Researcher: The target is peptide methionine sulfoxide reductase MsrA from Mycobacterium sp.

Target sequence: MSDHKKAILAGGCFWGMQDLIRKQPGVVSTRVGYTGGQNDHPTYRNHPGHAESIEITYDPAQTDYRALLEFFFQIHDPTTKNRQGNDVGTSYRSAIFYVDDEQKRVALDTIADVDASGLWPGKVVTEVTPAGEFWEAEPEHQDYLERMPWGYTCHFPRPDWKLPKRADAKA

Starting minibinder: GPPPPPSPPPSHFKPYDDMSPEALRATLREQLEMLERALKYGAKNYSRETVERILMRIRYILERLRQ

A model of the two together, with the target as the first chain:
């Protein structure tokens, strides 16, 4: 069994999410897919209730879940319901699918810090829910912007959407 | 608009072909915001390759809007 950990996040079109997250320190691998919805074996054209999502495998010696969440909140707008930029629908919702109680706690703490900062354009609407089955997306969706570097994306880092460093001792 | 379809070849640009002029203009505004931030925050936050990708998307969107 690997020492690596997993995080499952949704922040809109998974092409752009994967393109940025794969480059982060401590991210070992990623895959994109569908989760949180209604049907088994969802597809790009048929995934009712699922969000386009990224599964992140990371090395806890190099990064942690809080750091990944801070980057997540920096690269997408977490204040728009069922939409990311011009992508409208529940497929493109902001969501955190936690795999244990620690991830739930860290997600809620991070959201509270984002809301308290006043740096984002509104209140966070990100769903925080237990992870269910993660359905890997079709091969053509994996690493899309590596093959199609000028392809569509609405994701970019907003360096001004940066939380001050939290004290090592949790308040 | 909907996420771009997964199509080989060409075509880094196919998803834009299905956008309305309004969606193209909204997407252009997003790419211009990305470019503005790249100029403001520099290579620390935005690599040369990222800037080149933004510029190519902008060029293509403008070509589509001229049609």
């Amino acid at each position: 069994m690997s020492d690596h950990k997993k995080a499952i996040l949704a922040g809109g079109c998974f092409w752009g999410m994967q393109d940025l997250i794969r480059k982060q320190p401590g991210v070992v691998s990623t895959r994109v897919g569908y989760t949180g919805g209604q049907n088994d074996h969802p597809t790009y054209r048929n995934h009712p209730g699922h969000a386009e999502s990224i599964e992140i495998t990371y090395d806890p010696a190099q990064t942690d879940y809080r750091a990944l969440l801070e980057f997540f909140f920096q690269i997408h707008d977490p204040t728009t319901k069922n939409r990311q930029g011009n992508d409208v629908g529940t497929s493109y919702r902001s969501a955190i699918f936690y795999v244990d109680d620690e991830q739930k706690r860290v997600a809620l703490d991070t959201i509270a810090d984002v809301d308290a900062s006043g740096l984002w354009p509104g209140k966070v609407v990100t769903e925080v829910t237990p992870a269910g089955e993660f359905w890997e997306a079709e091969p053509e969706h994996q690493d899309y912007l590596e093959r199609m570097p000028w392809g569509y994306t609405c994701h970019f880092p907003r360096p001004d959407w940066k939380l001050p460093k939290r004290a090592d001792a949790k308040a | 608009g909907p996420p771009p379809p997964p199509s080989p070849p060409p075509s880094h640009f196919k998803p834009y072909d299905d956008m309305s002029p309004e969606a193209l203009r909204a997407t252009l505004r997003e790419q211009l915001e990305m470019l503005e931030r790249a100029l403001k925050y520099g290579a620390k936050n935005y690599s040369r390759e990222t800037v080149e990708r933004i510029l190519m998307r902008i060029r293509y969107i403008l070509e589509r809007l001229r049609q």

Modeller: All structures and outcomes here are computed, not measured.

Researcher: What does P15W/R37S/M56V do to the binder?

Modeller: P15 has no steady partner, R37 lies against target F156 and R158 and salt-bridges D160, and M56 touches target W150. Predicted binding is probably weaker, so the start remains the working design. In a shifted pose, the tryptophan reaches target W15, Y44 and Y152, and valine keeps W150. Serine trades arginine's contacts for a hydrogen bond to the target's P157 backbone, possibly a poor exchange.

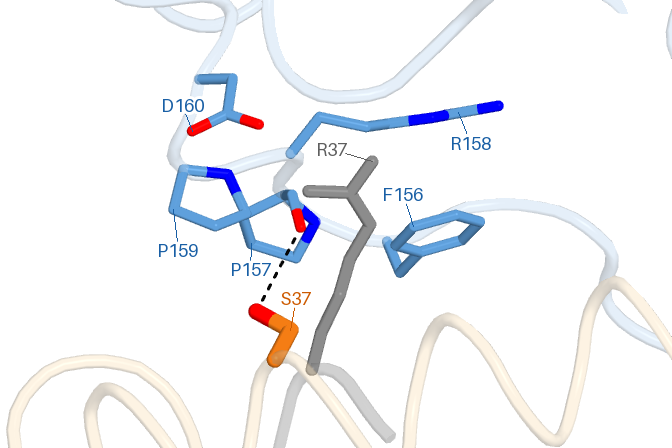
R37S beside target F156 to D160, with the old side chain gray, the new orange and target residues blue. The close-ups each come from a single predicted structure, whose polar contacts are dashed; the discussion ignores those that don't recur across predictions.

Researcher: And Y46V/R53V?

Modeller: Y46 hydrogen-bonds to the target's P157 backbone and touches P159; R53 pairs with target D19 and contacts P149 and W150. This is predicted to impair binding. The pose moves, and the valines meet target F156 and W150. Neither side chain can make the lost polar interactions, which may explain the decline.

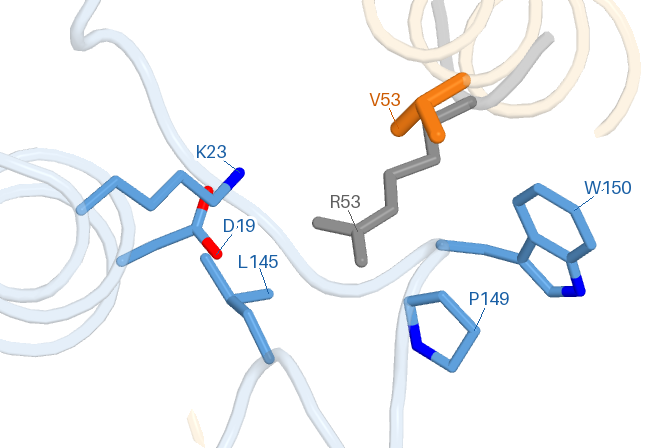
R53V with target D19, K23, P149 and W150.

Researcher: What about G1Q/P4A?

Modeller: G1 shares a backbone hydrogen bond with target N86, while P4 contacts target W15, Y44 and Y152. The mutant is a slightly better predicted binder and becomes the working design. Neither new residue holds a contact, but the pose shifts and binder P15 meets target W15, so the benefit may be indirect.

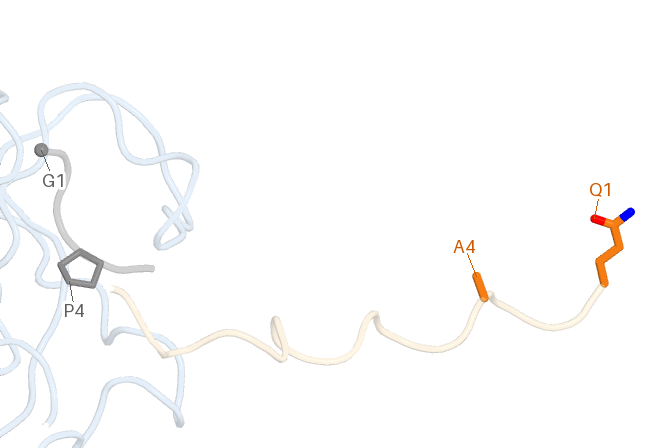
G1Q/P4A, with the old binder laid onto the new pose.

Researcher: Q31L/M34F, in the first helix?

Modeller: Q31 hydrogen-bonds to the target's T153 backbone, and M34 rests against target C154 and F156. Predicted binding is far weaker. Both replacements contact target F156 in an altered pose, the phenylalanine also reaching R158. Leucine cannot supply glutamine's hydrogen bond, and a rigid ring may fit poorly where methionine could bend.

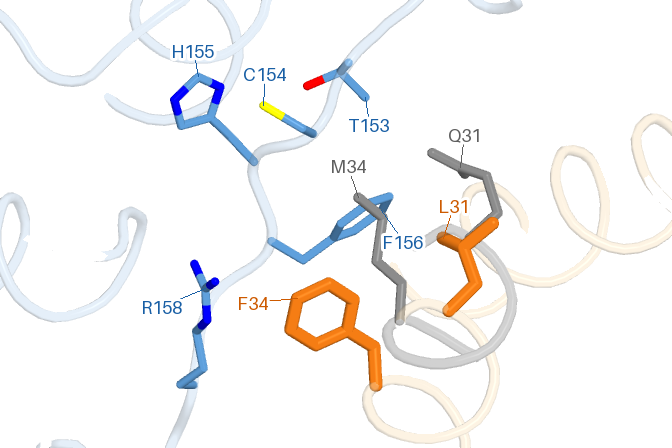
Q31L/M34F with target T153, C154, F156 and R158.

Researcher: How does F13H/A26S fare?

Modeller: F13 lacks a steady contact; A26 touches target N86 and bonds to it through the backbone. The pair is computed to be slightly unfavorable. The histidine's backbone bonds to target Y144, and serine adds a bond to N86. However, binder R57 loses its bond to target G151, perhaps offsetting those gains.

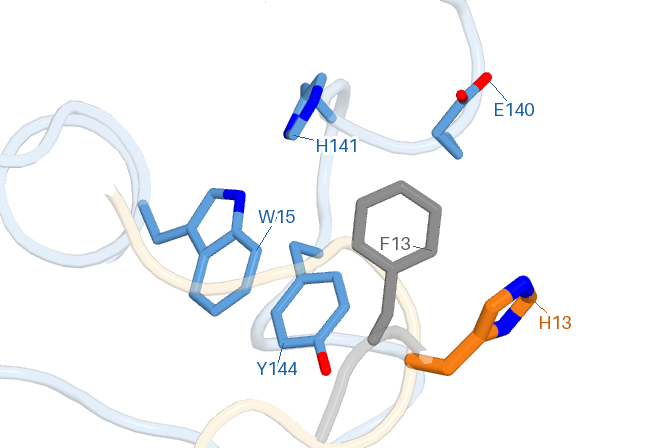
F13H with target W15, H141 and Y144.

Researcher: And Y41F/R53K?

Modeller: Y41 sits against target P159 and D160, and R53 pairs with target D19 near the like-charged K23. Predicted binding is about unchanged, so neither change is kept. Phenylalanine retains both contacts, while lysine touches target P149 and W150 without the salt bridge. Both hydroxyl and bridge seem dispensable, which casts suspicion on Y46V in the earlier pair.

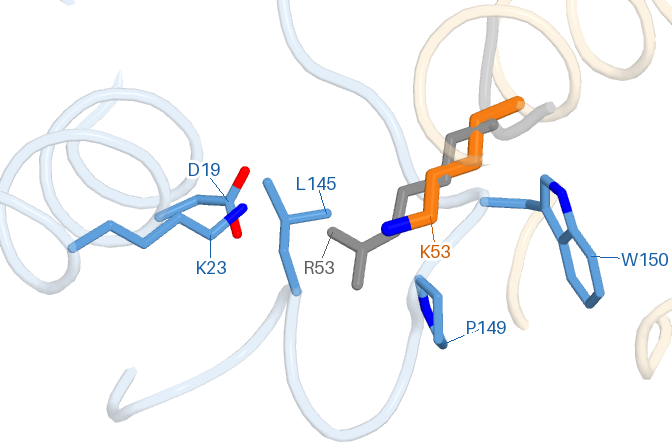
R53K with target D19, K23, P149 and W150.

Researcher: What happens with A26Y/E30N?

Modeller: A26 and E30 both hydrogen-bond to target N86, and E30 also touches target C154. The changes are predicted to be tolerated, without gain, and are not adopted. As the pose shifts, tyrosine reaches target R83, G85 and N86, while asparagine keeps only C154. Gains and losses may cancel.

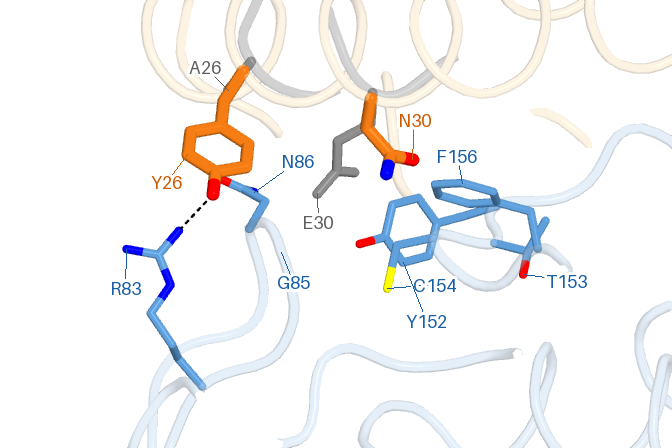
A26Y/E30N with target R83, G85, N86 and C154.

Researcher: P9Y/R37Q?

Modeller: P9 touches target E140. R37 contacts target F156 and pairs with D160, but lies beside the target's positive R158. Predicted binding stays about level, and the working design stands. Tyrosine meets target W150, and glutamine keeps only F156. Relief from charge repulsion might balance the lost salt bridge.

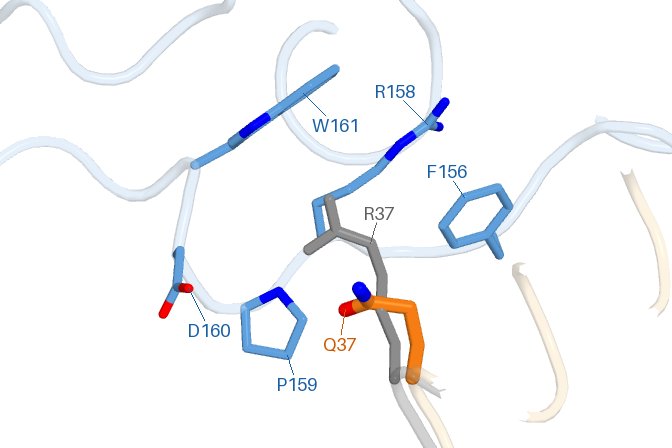
R37Q with target F156, R158 and D160.

Researcher: What about E30N/M34L?

Modeller: E30 bonds to target N86, and M34 lies against target C154 and F156. This is a far poorer predicted binder. No reliable pose emerges, so contacts cannot explain it. Since E30N is tolerated alongside A26Y, I suspect branched leucine fits badly in methionine's place, though that change is not isolated.

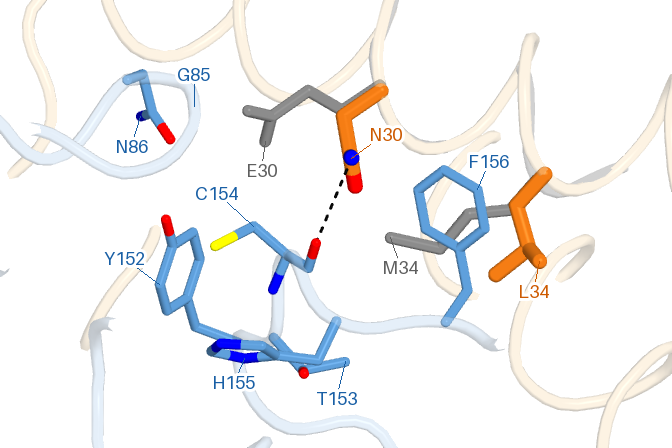
E30N/M34L with target N86, C154 and F156.

Researcher: And H12P/A26G/T27Q?

Modeller: H12 has no steady partner in the working design, A26 meets target N86, and T27 touches target Y152. Together they are predicted to be damaging. Proline reaches target M148, glycine keeps the backbone bond to N86, and glutamine adds a bond to Y152. The cost may lie elsewhere: binder Y16 and R57 lose their hold on target G151 and W150, respectively.

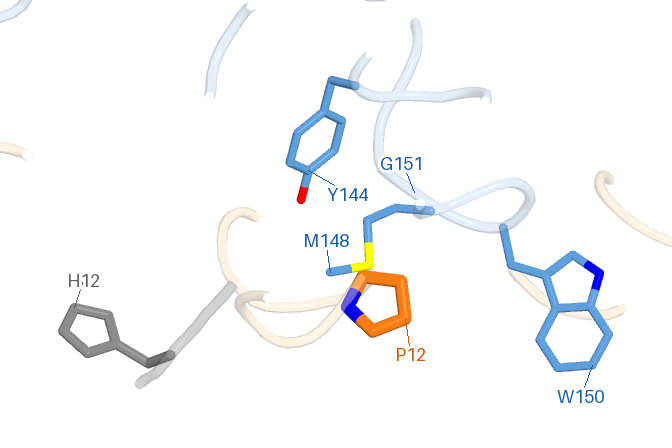
H12P near target M148 and W150, with the old binder laid onto the new pose.

Researcher: How about Q31L/Y46V?

Modeller: Q31 and Y46 hydrogen-bond to the target backbone at T153 and P157. The mutant is predicted to impair binding severely, and its placement is too uncertain to read contacts. Neither hydrophobic replacement can form those bonds, a plausible cause given that each also appears in an earlier, poorer mutant.

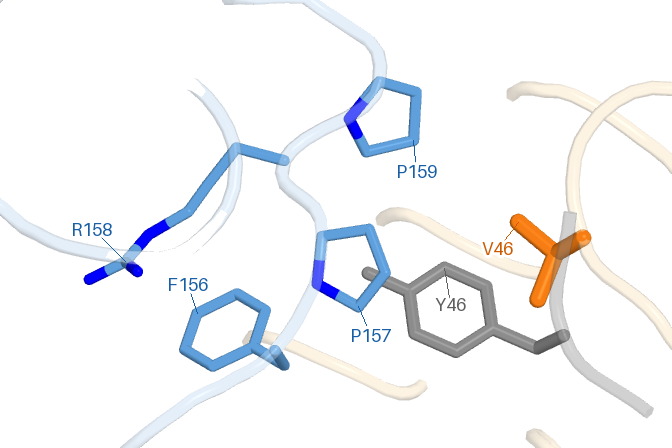
Y46V with target F156 to P159.

Researcher: What does H12P/A26G/R37Y do?

Modeller: H12 is unengaged, A26 meets target N86, and R37 contacts target F156, R158 and D160. Predicted binding is stronger, making this the working design. Proline finds no steady partner, and glycine keeps its backbone bond. Tyrosine spreads across target F156, R158, P159 and D160, hydrogen-bonding to the aspartate without repelling the arginine. It is the likeliest contributor, although the three changes arrive together.

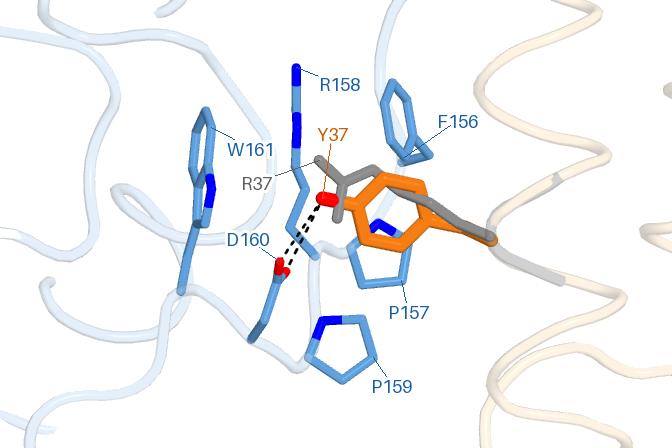
R37Y with target F156, R158, P159 and D160.

Researcher: And P12H/F13H?

Modeller: Neither loop residue holds a steady contact beforehand. The pair is predicted to improve binding slightly and is carried forward. In a shifted pose, the restored H12 touches target Y44, while H13 nestles against target C13, W15 and Y44, hydrogen-bonding to E52 and, through its backbone, Y44. A polar ring may suit this partly aromatic, partly acidic site. F13H does not reach it alongside A26S, so context seems to matter.

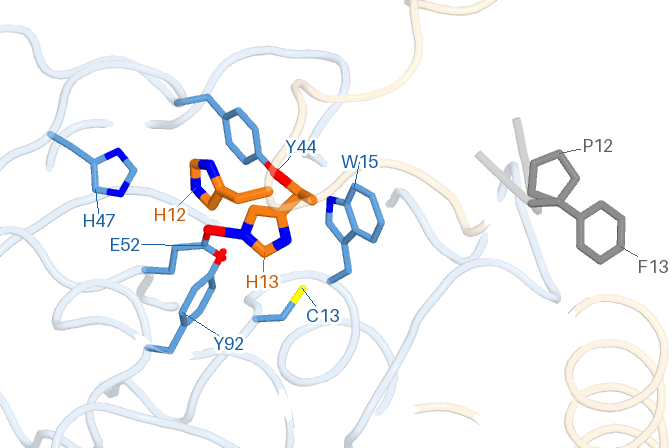
P12H/F13H near target C13, W15, Y44 and E52, with the old binder laid onto the new pose.

Researcher: P6Y/H13P/E30S?

Modeller: P6 has no steady partner, H13 occupies that site, and E30 bonds to target N86. This is computed to be unfavorable. The pose moves, with tyrosine bonding to target R45 and proline touching target D87, Y92 and Y152, while serine holds nothing. Losing the histidine and glutamate hydrogen bonds, plus those from binder R57 to the target backbone, probably outweighs the additions.

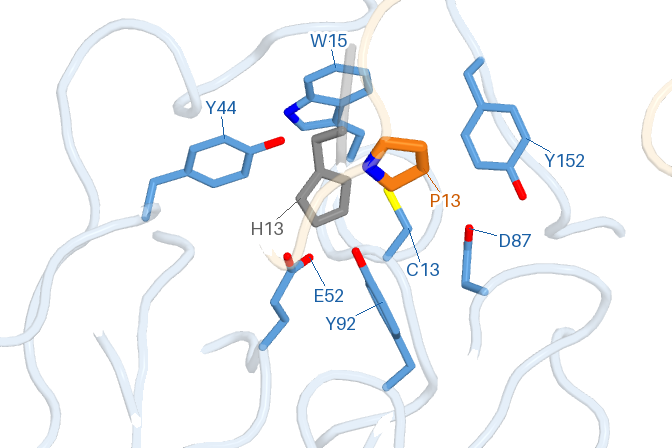
H13P with target Y44, E52, D87, Y92 and Y152.

Researcher: Which design is best overall?

Modeller: The one carrying G1Q/P4A/F13H/A26G/R37Y, a far better predicted binder than the start, with a confidently modelled interface.

Final sequence: QPPAPPSPPPSHHKPYDDMSPEALRGTLREQLEMLEYALKYGAKNYSRETVERILMRIRYILERLRQ

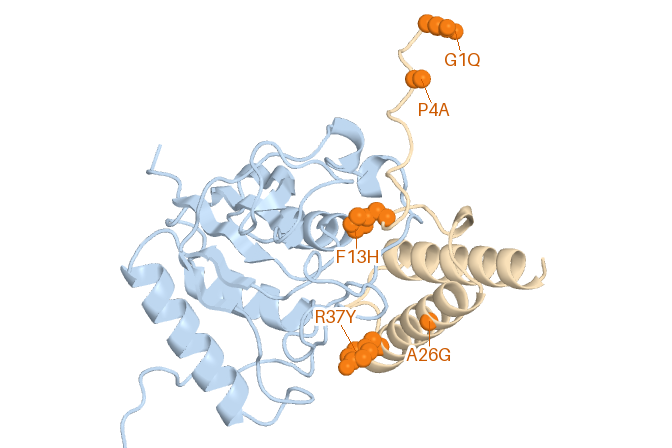
The final complex, with the target pale blue, the binder pale orange and side chains differing from the start as orange spheres.

Researcher: What does this target want from a binder?

Modeller: The predictions favor covering the target's loop from P149 to D160 while hydrogen-bonding to its backbone through binder Q31, Y46 and R57. They favor flexible methionine at binder position 34 against target C154 and F156, tyrosine at binder 37 beside target D160, and, more tentatively, histidine at binder 13 near target E52. Binder G26 and E30 hold target N86, while binder positions 41 and 53 accept phenylalanine and lysine.

Because the changes come in groups, these preferences are inferences. The predictions argue against purely hydrophobic replacements at binder 31 and 46, leucine or phenylalanine at 34, and gaining new contacts at the expense of hydrogen bonds to the target backbone.